# Binder design against an actinomycete 4'-phosphopantetheinyl transferase domain

A helical tryptophan, the only one at the site, distinguished the surface addressed here, which otherwise mixed leucines with charged residues. The target was a 4'-phosphopantetheinyl transferase domain-containing protein from Actinomycetes, and the binder was a 92-residue miniprotein. All structures and effects on binding came from computation, not experiment.

Target sequence: MGEPHLAGSGYVAVWVGVGATPGGEPLGLDQRAWRYRQARATAHRVGRRLVAAYTSCPPDRQVWERDGRGRPLVVDPGGLHVSLSHAEAVVAAALSWDAPVGVDVERLRPLADRDALARTALSEAERQSVDELPEALRDAQVLRFWTRKEAVAKALGTGLATNLRGIVTTTHGAVVSLPDECGDISAWSLADLPVRDDVIASVTVRAPGVRVLPRTLALPADEG

Starting binder: MSDARRELRRARVEVLSSSDDGPSALLVLRLDGRSRGYLVRVSEDELDELIADIVARSDPDDPELRAIAERIGRYLARLFLGTEERRRRARR

Modelled complex:
Amino acid sequence: MGEPHLAGSGYVAVWVGVGATPGGEPLGLDQRAWRYRQARATAHRVGRRLVAAYTSCPPDRQVWERDGRGRPLVVDPGGLHVSLSHAEAVVAAALSWDAPVGVDVERLRPLADRDALARTALSEAERQSVDELPEALRDAQVLRFWTRKEAVAKALGTGLATNLRGIVTTTHGAVVSLPDECGDISAWSLADLPVRDDVIASVTVRAPGVRVLPRTLALPADEG
Amino acid sequence: MSDARRELRRARVEVLSSSDDGPSALLVLRLDGRSRGYLVRVSEDELDELIADIVARSDPDDPELRAIAERIGRYLARLFLGTEERRRRARR
Repeated sequence: MGEPHLAGSGYVAVWVGVGATPGGEPLGLDQRAWRYRQARATAHRVGRRLVAAYTSCPPDRQVWERDGRGRPLVVDPGGLHVSLSHAEAVVAAALSWDAPVGVDVERLRPLADRDALARTALSEAERQSVDELPEALRDAQVLRFWTRKEAVAKALGTGLATNLRGIVTTTHGAVVSLPDECGDISAWSLADLPVRDDVIASVTVRAPGVRVLPRTLALPADEG
Repeated sequence: MSDARRELRRARVEVLSSSDDGPSALLVLRLDGRSRGYLVRVSEDELDELIADIVARSDPDDPELRAIAERIGRYLARLFLGTEERRRRARR
């Protein structure tokens, strides 16, 4: 059960569901695709539970749809903004009353192609800040930058048109600059979520001064 | 499909964060001493947008690698999202 008296303007509720740590044998691409679809289904179930906790509308009474890009919309109860995310054995759902919200999660892992990701998605300043870190910390920092950029892009809802390099934060997550379509950076709230040492998660809302209401859930073994 | 699967043996695919829009994937192609990274967003309903994303994030100097990345992107869309199968069934 959530905190209904804390819900509303000025808050964003975020639930992160964490399953068993992946391990053992590397998965083939077909198996990873199947796990992706299962994780997607789990993220939707967590999202329905989150909406139920803050609106008292039971999951089976909620009406969800997708927009033309597949983004989730909660039609009933109305007036809500949601975002879902999933990665290996981790799912997240966010709920905002104020403005479009974006949430993104990644499982911390070695990045065999860190430099390719950094060149593709990070600004020059962000790449330089990664290069100044000890090698052991660089993979995590690239994923943190990536996760924040994805959260912002989801809140915008523009998909492939988003200039990811233009979404710039400091190492610690302060917003430095955003593309023109984002408007004034002071109109945004962005927070990294301290879920677990092996999980990187960020949430953002196009509204200033938003307080995050985080919760971590254990996922059942058969879901995750 | 068999061309994409053969070309996948020359690629590394890293699936990053995912949403209902589909996964974001870093596709690193290594072909005959050339390599390029492509950040690909796979969308259920947006094959043309997948192509546009590859173009926007790719090095335009190597149309062969871009064409390979596009074929792999279509394969990934079918594998992860079933977009082609879902649309085919909807037409019936």

Each variant was built on, and compared with, the best design so far, termed the incumbent. All changes were to the binder.

## 1. L8M+L26W

According to the prediction, L8M+L26W made the binder far worse at holding the target. Binder Leu8 had rested on target Leu29, and binder Leu26 on target Asp113, Ala116 and Leu117. The bulky indole may have overfilled the latter patch, but the variant could not be placed reliably, and neither change was tested alone.

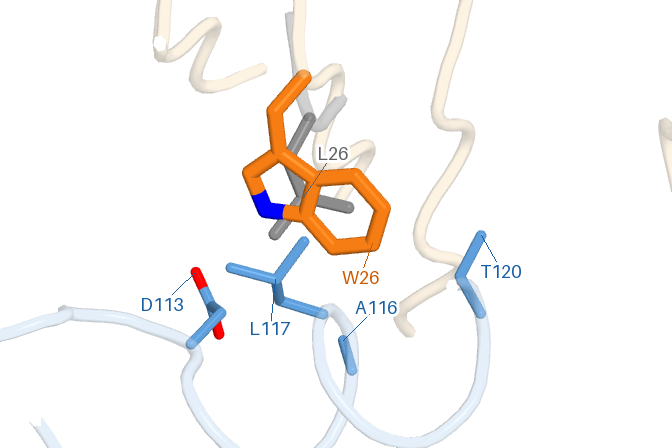
L26W beside target Asp113, Ala116, Leu117 and Thr120, with the old side chain gray, the new one orange and target residues blue. The close-ups each come from a single predicted structure, whose polar contacts are dashed; the description keeps to bonds found in a majority of the models.

## 2. E14K+R41Y

Predicted affinity after E14K+R41Y stood far below that of the incumbent. Binder Glu14 had formed a salt bridge with target Arg109, while binder Arg41 paired with target Glu150 and touched Leu160. Reversing one charge and removing the other probably forfeited both pairings, although no dependable pose emerged to show this.

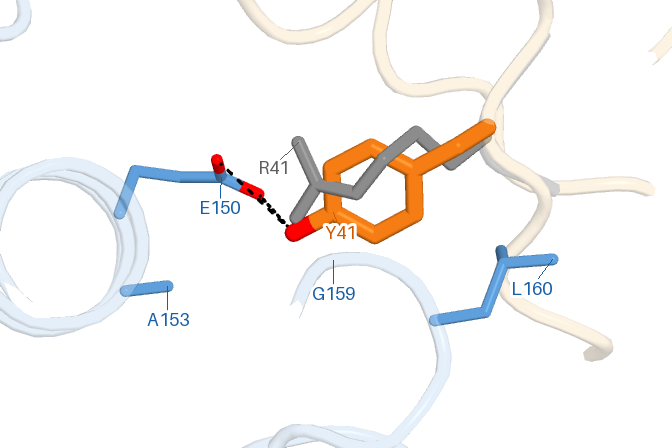
R41Y with target Glu150, Ala153, Gly159 and Leu160.

## 3. E14R+L16I+L26I

The binder received E14R+L16I+L26I, and the computed outcome was a steep decline in binding. Its position was again uncertain. Arginine would face target Arg109 with a like charge. The isoleucines, which branch closer to the backbone than leucine, may also have fitted poorly where binder Leu16 had met target Leu117 and Trp146, and binder Leu26 the patch around target Ala116.

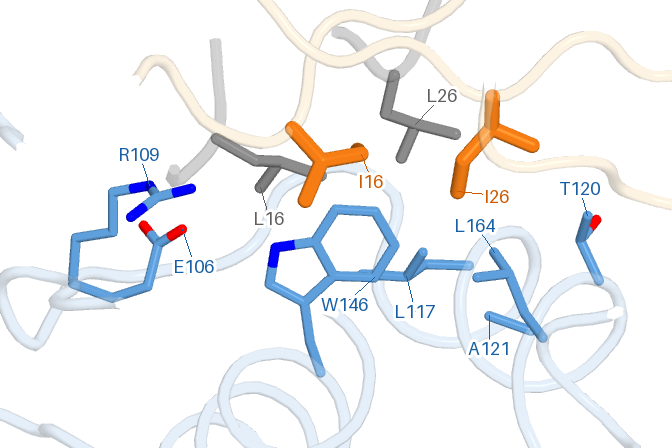
L16I+L26I among target residues including Leu117, Thr120 and Trp146.

## 4. R41Y+L76H

With R41Y+L76H, the modelled hold on the target became much weaker. Tyrosine could not replace the charge that binder Arg41 had offered target Glu150, and polar histidine replaced binder Leu76, which had lain against target Leu29. Without a trustworthy pose, either remained a plausible cause.

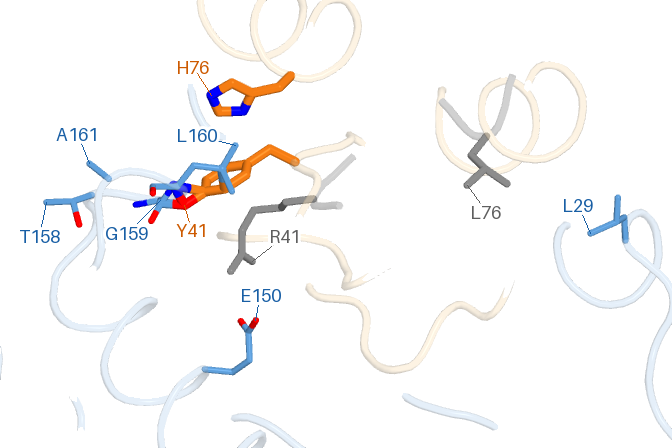
R41Y+L76H with target Leu29, Glu150 and Leu160.

## 5. L26Q+R30Q

L26Q+R30Q left expected affinity below the incumbent's. Binder Arg30 had made no lasting target contact, so suspicion fell on position 26, where an amide would suit target Ala116 and Leu117 less well than leucine. The arrangement of the complex was too uncertain to confirm this.

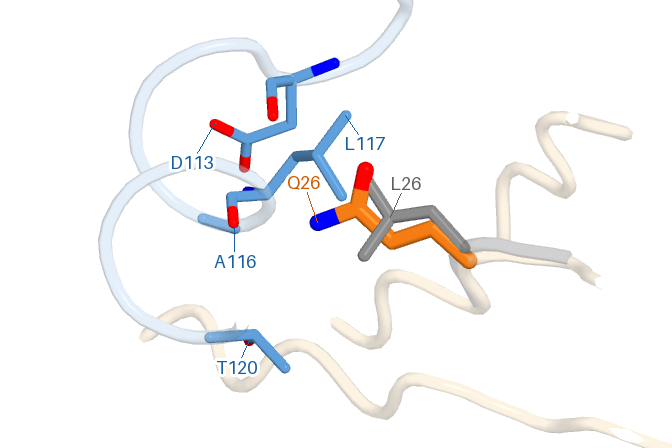
L26Q with target Asp113, Ala116, Leu117 and Thr120.

## 6. V15E+S18Y+D53Y

The changes V15E+S18Y+D53Y brought a large fall in predicted binding. In the first strand, binder Val15 had made a backbone hydrogen bond to target Arg109, and binder Ser18 had nestled against target Tyr36 and His86, pairing backbones with the latter. Binder Asp53 had touched target Leu160. Tyrosine may have been too large for position 18, but no reliable complex was obtained.

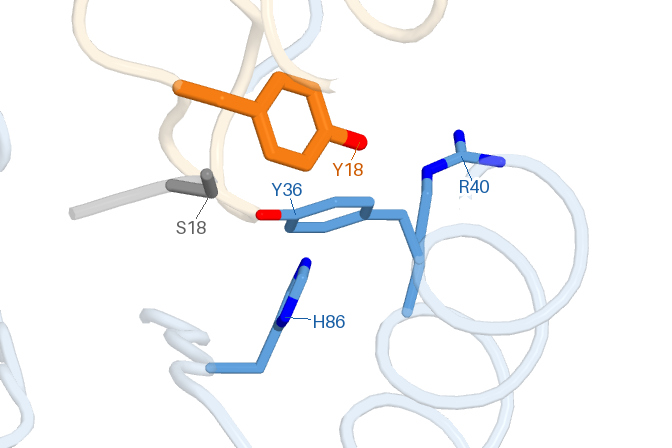
S18Y with target Tyr36, Arg40 and His86.

## 7. L39F+E44D+L81F

The prediction made L39F+E44D+L81F much poorer at gripping the target. Binder Leu39 had sat against target Thr120 and Trp146, binder Glu44 had paired with target Arg40, and binder Leu81 had only grazed target Tyr36 and Arg40. Crowding by the rings or the shorter reach of aspartate could have been responsible; the pose was unresolved.

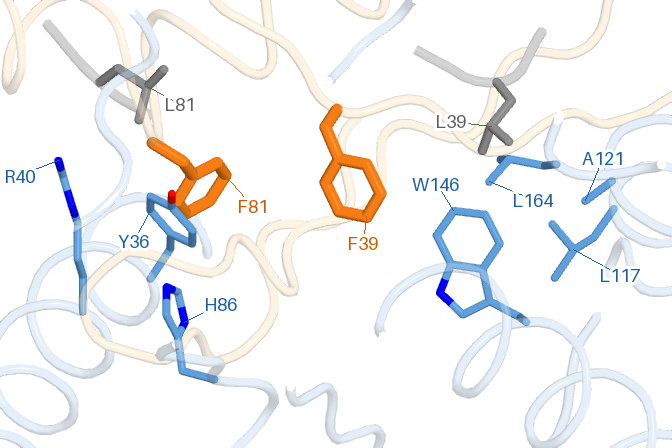
L39F+L81F laid onto the earlier design's pose, near target Tyr36, Arg40, Leu117 and Trp146.

## 8. S17W+D20N+Y75L

Computed affinity for S17W+D20N+Y75L lay well beneath that of the incumbent, with no credible placement. Binder Ser17 had hydrogen-bonded to target Glu106 and Trp146, in a polar niche probably too tight for tryptophan. Asparagine removed the charge with which binder Asp20 had engaged target Arg66. Binder Tyr75 had merely brushed target Leu29 and Asp30.

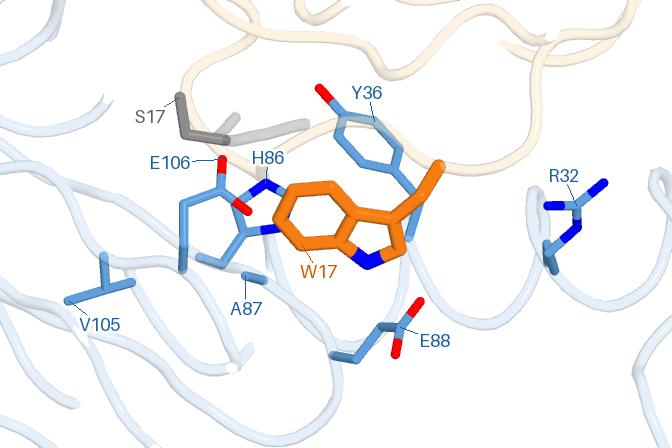
S17W laid onto the earlier design's pose, near target Tyr36, His86, Val105 and Glu106.

## 9. V15I+A56L

The binder received V15I+A56L, and the computed outcome was a large improvement in binding. Binder Ile15 kept the backbone hydrogen bond to target Arg109 and added packing against Arg32. Binder Ala56 had made no steady contact, whereas leucine on this fourth strand reached target Thr120, Ala121, Leu164 and Arg165. Binder Arg57 also gained a backbone hydrogen bond to target Arg165.

The added nonpolar surface apparently outweighed the loss of binder Ser18's packing and of the salt bridge from binder Glu49 to target Arg69. Both changes were carried forward, their individual shares unknown.

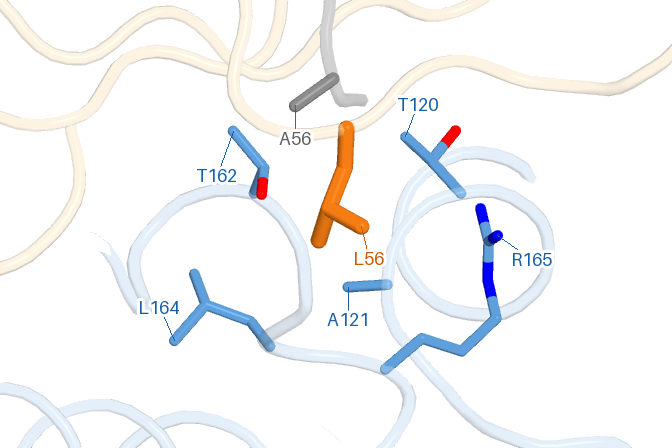
A56L with target Thr120, Ala121, Leu164 and Arg165, the old binder laid onto the new pose.

## 10. S18A+R57K

According to the prediction, S18A+R57K made the binder no better or worse at holding the target. Binder Ala18 restored packing on target Tyr36 and His86 and backbone pairing with His86, while binder Lys57 retained the backbone bond to target Arg165. Hydrogen bonds lost from binder Ser17 to target Val105 and binder Asp20 to target Arg40 may have offset the gain. The incumbent remained.

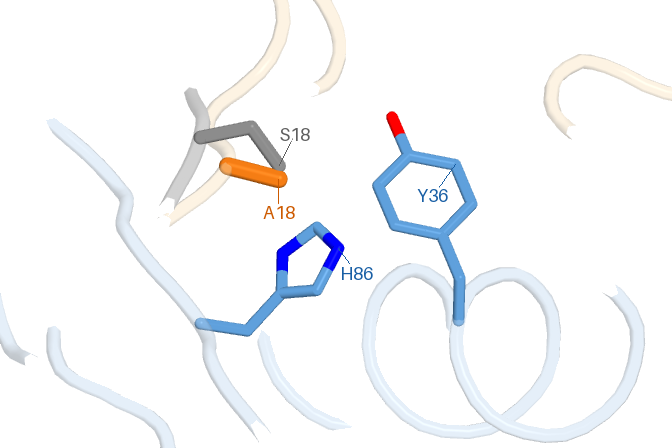
S18A with target Tyr36 and His86.

## 11. I15P+S18A+G37S

Modelled affinity after I15P+S18A+G37S stood far below the incumbent's, and the pose was doubtful. Binder Gly37 had scarcely reached target Thr120, and Ala18 had just been accommodated. Proline was the likeliest cause, since it suits strands poorly and replaced the binder isoleucine lying against target Arg32.

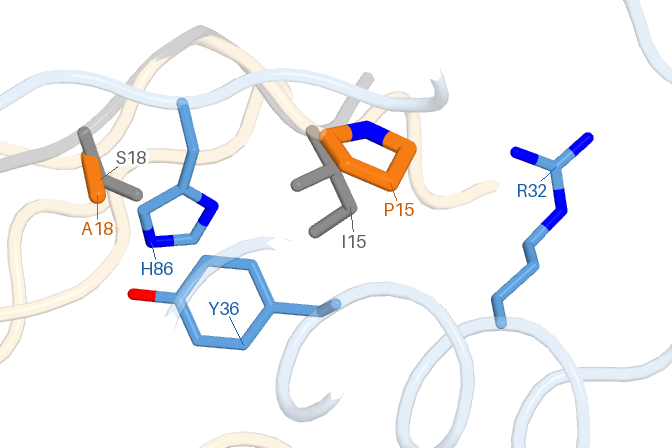
S18A+I15P with target Arg32, Tyr36 and His86.

## 12. L56A+F80Y

Introducing L56A+F80Y produced a sharp decline in expected binding. Binder Tyr80 met target Arg32, Ala33 and Tyr36, as phenylalanine had, but binder Ala56 gave up all of leucine's packing around target Ala121 and Leu164. This suggested that Leu56 mattered, although a cost from the new hydroxyl could not be excluded.

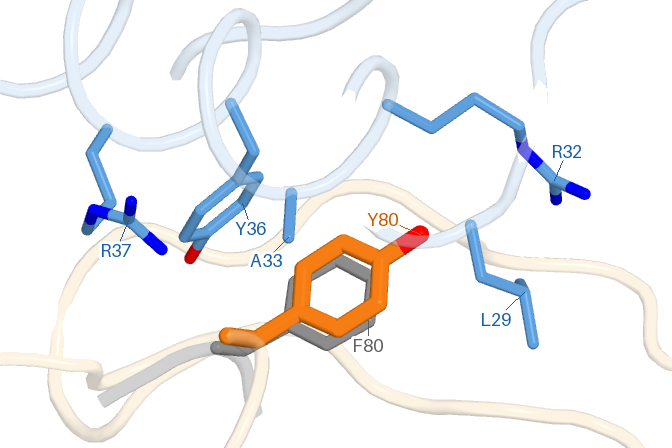
F80Y with target Leu29, Arg32, Ala33, Tyr36 and Arg37.

## 13. S18A+L39I+R57A

The prediction made S18A+L39I+R57A better at holding the target. Binder Ala18 again settled against target Tyr36 and His86, with backbone pairing to His86. Binder Ile39 kept target Thr120 and Trp146 but relinquished Leu117 and Ala121. Binder Ala57 preserved the backbone bond to target Arg165, which evidently needed no long side chain.

Because S18A had brought no net gain alongside R57K, the contacts did not fully explain the improvement. All three changes entered the new incumbent.

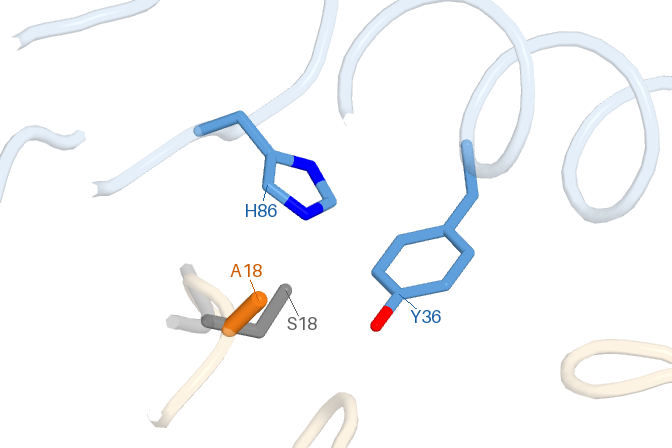
S18A beside target Tyr36 and His86.

## 14. D3E+E44Q+L47D

Predicted affinity after D3E+E44Q+L47D stood about level with that of the incumbent, which was retained. None of these binder positions had a steady target contact in the incumbent, and Gln44 only skimmed target Arg40, Arg66, Arg69 and Gly70. Their peripheral location probably explained the tolerance, despite small rearrangements elsewhere.

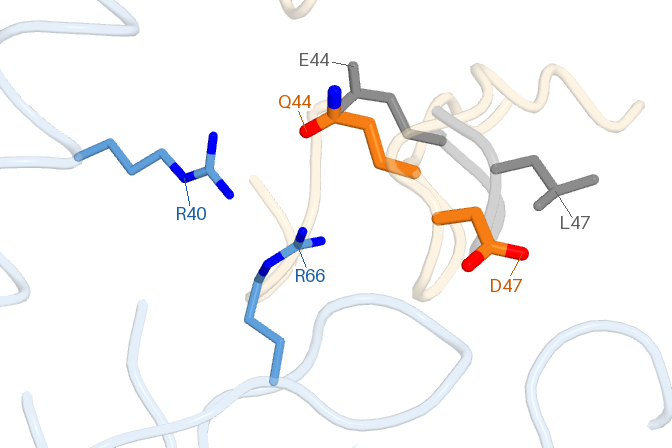
E44Q+L47D with target Arg40 and Arg66.

## 15. I15P+D21A+E44Q

The changes I15P+D21A+E44Q led to a large drop in computed binding. Binder Pro15 kept the backbone bond to target Arg109 but lost the packing on Arg32. Packing also lapsed between binder Leu8 and target Leu29, and between binder Leu56 and target Ala121. Binder Ala21, previously a marginal aspartate, gained a backbone bond to target Arg69, apparently too little to compensate. Binder Gln44 made no steady contact.

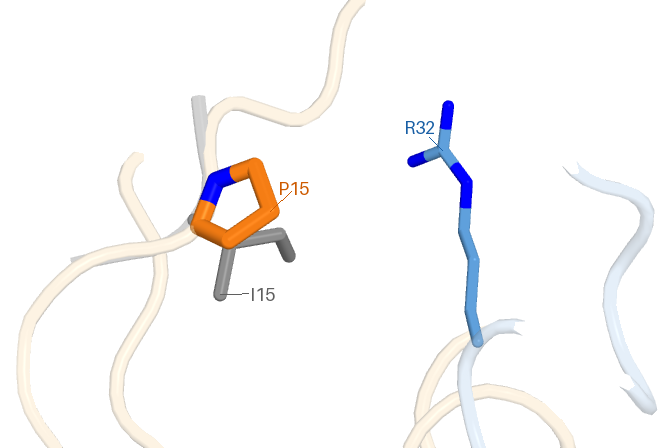
I15P with target Arg32.

## 16. I15P+L81N

As modelled, I15P+L81N made the binder far worse at holding the target. Proline again lost contact with target Arg32, and binder Asn81 lacked even leucine's faint touch on target Tyr36 and Arg40. The binder shifted, forming some new contacts but losing the packing of its Leu8, Arg12 and Glu14 on target Leu29, Asp113 and Leu111, respectively.

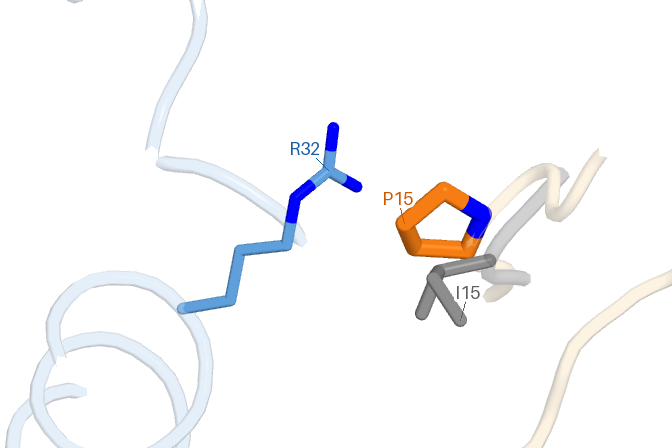
I15P beside target Arg32.

## 17. I15P+G37S

Expected affinity after I15P+G37S stood far beneath the incumbent's. Binder Ser37 added a hydrogen bond to target Thr120, but binder Pro15 lacked the Arg32 contact, and binder Glu14 no longer packed on target Leu111. Every Pro15 variant had fallen steeply, whatever accompanied it. Since the backbone bond to target Arg109 survived wherever a pose was resolved, lost packing or a distorted strand was the likelier explanation.

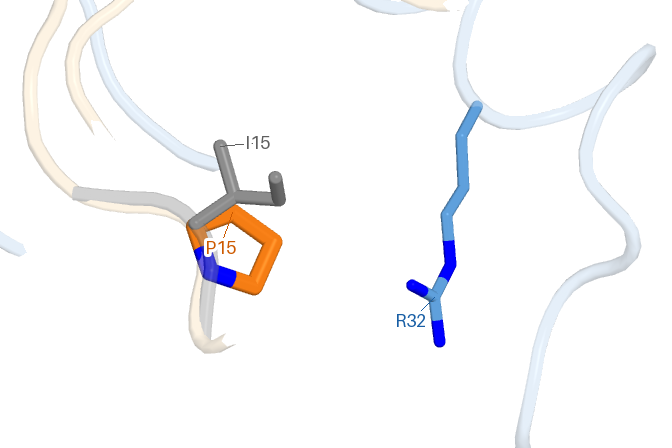
I15P next to target Arg32.

## What the predictions favor

The best design was variant 13, carrying V15I+S18A+L39I+A56L+R57A. Its interface was modelled with confidence, and its predicted binding far exceeded that of the start.

Final binder: MSDARRELRRARVEILSASDDGPSALLVLRLDGRSRGYIVRVSEDELDELIADIVLASDPDDPELRAIAERIGRYLARLFLGTEERRRRARR

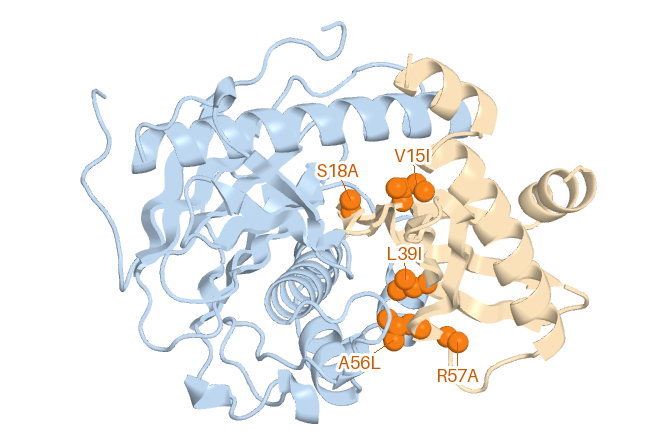
The whole final complex, with the target pale blue, the binder pale orange and side chains differing from the start as orange spheres.

The predictions favored a binder whose first strand lay closely along the target: Ile15 against target Arg32, Leu16 against Leu117 and Trp146, and small residues at 17 and 18, with serine hydrogen-bonding to target Asp104 and Glu106 and alanine fitting beside Tyr36 and His86. Aliphatic side chains suited binder position 26 against target Ala116 and Leu117, position 39 against Trp146, and position 56, where leucine reached Ala121, Leu164 and Arg165. Binder Leu8, Leu79 and Phe80 covered the target helix running through Leu29 and Tyr36, while binder Glu14 and Arg41 complemented target Arg109 and Glu150.

The predictions disfavored proline at binder position 15 and, more tentatively, alanine at 56, a positive charge at 14, loss of the charge at 41, glutamine at 26, and aromatic rings at 17, 18, 26 or 39. Because changes always came in combination, these preferences remained inferences.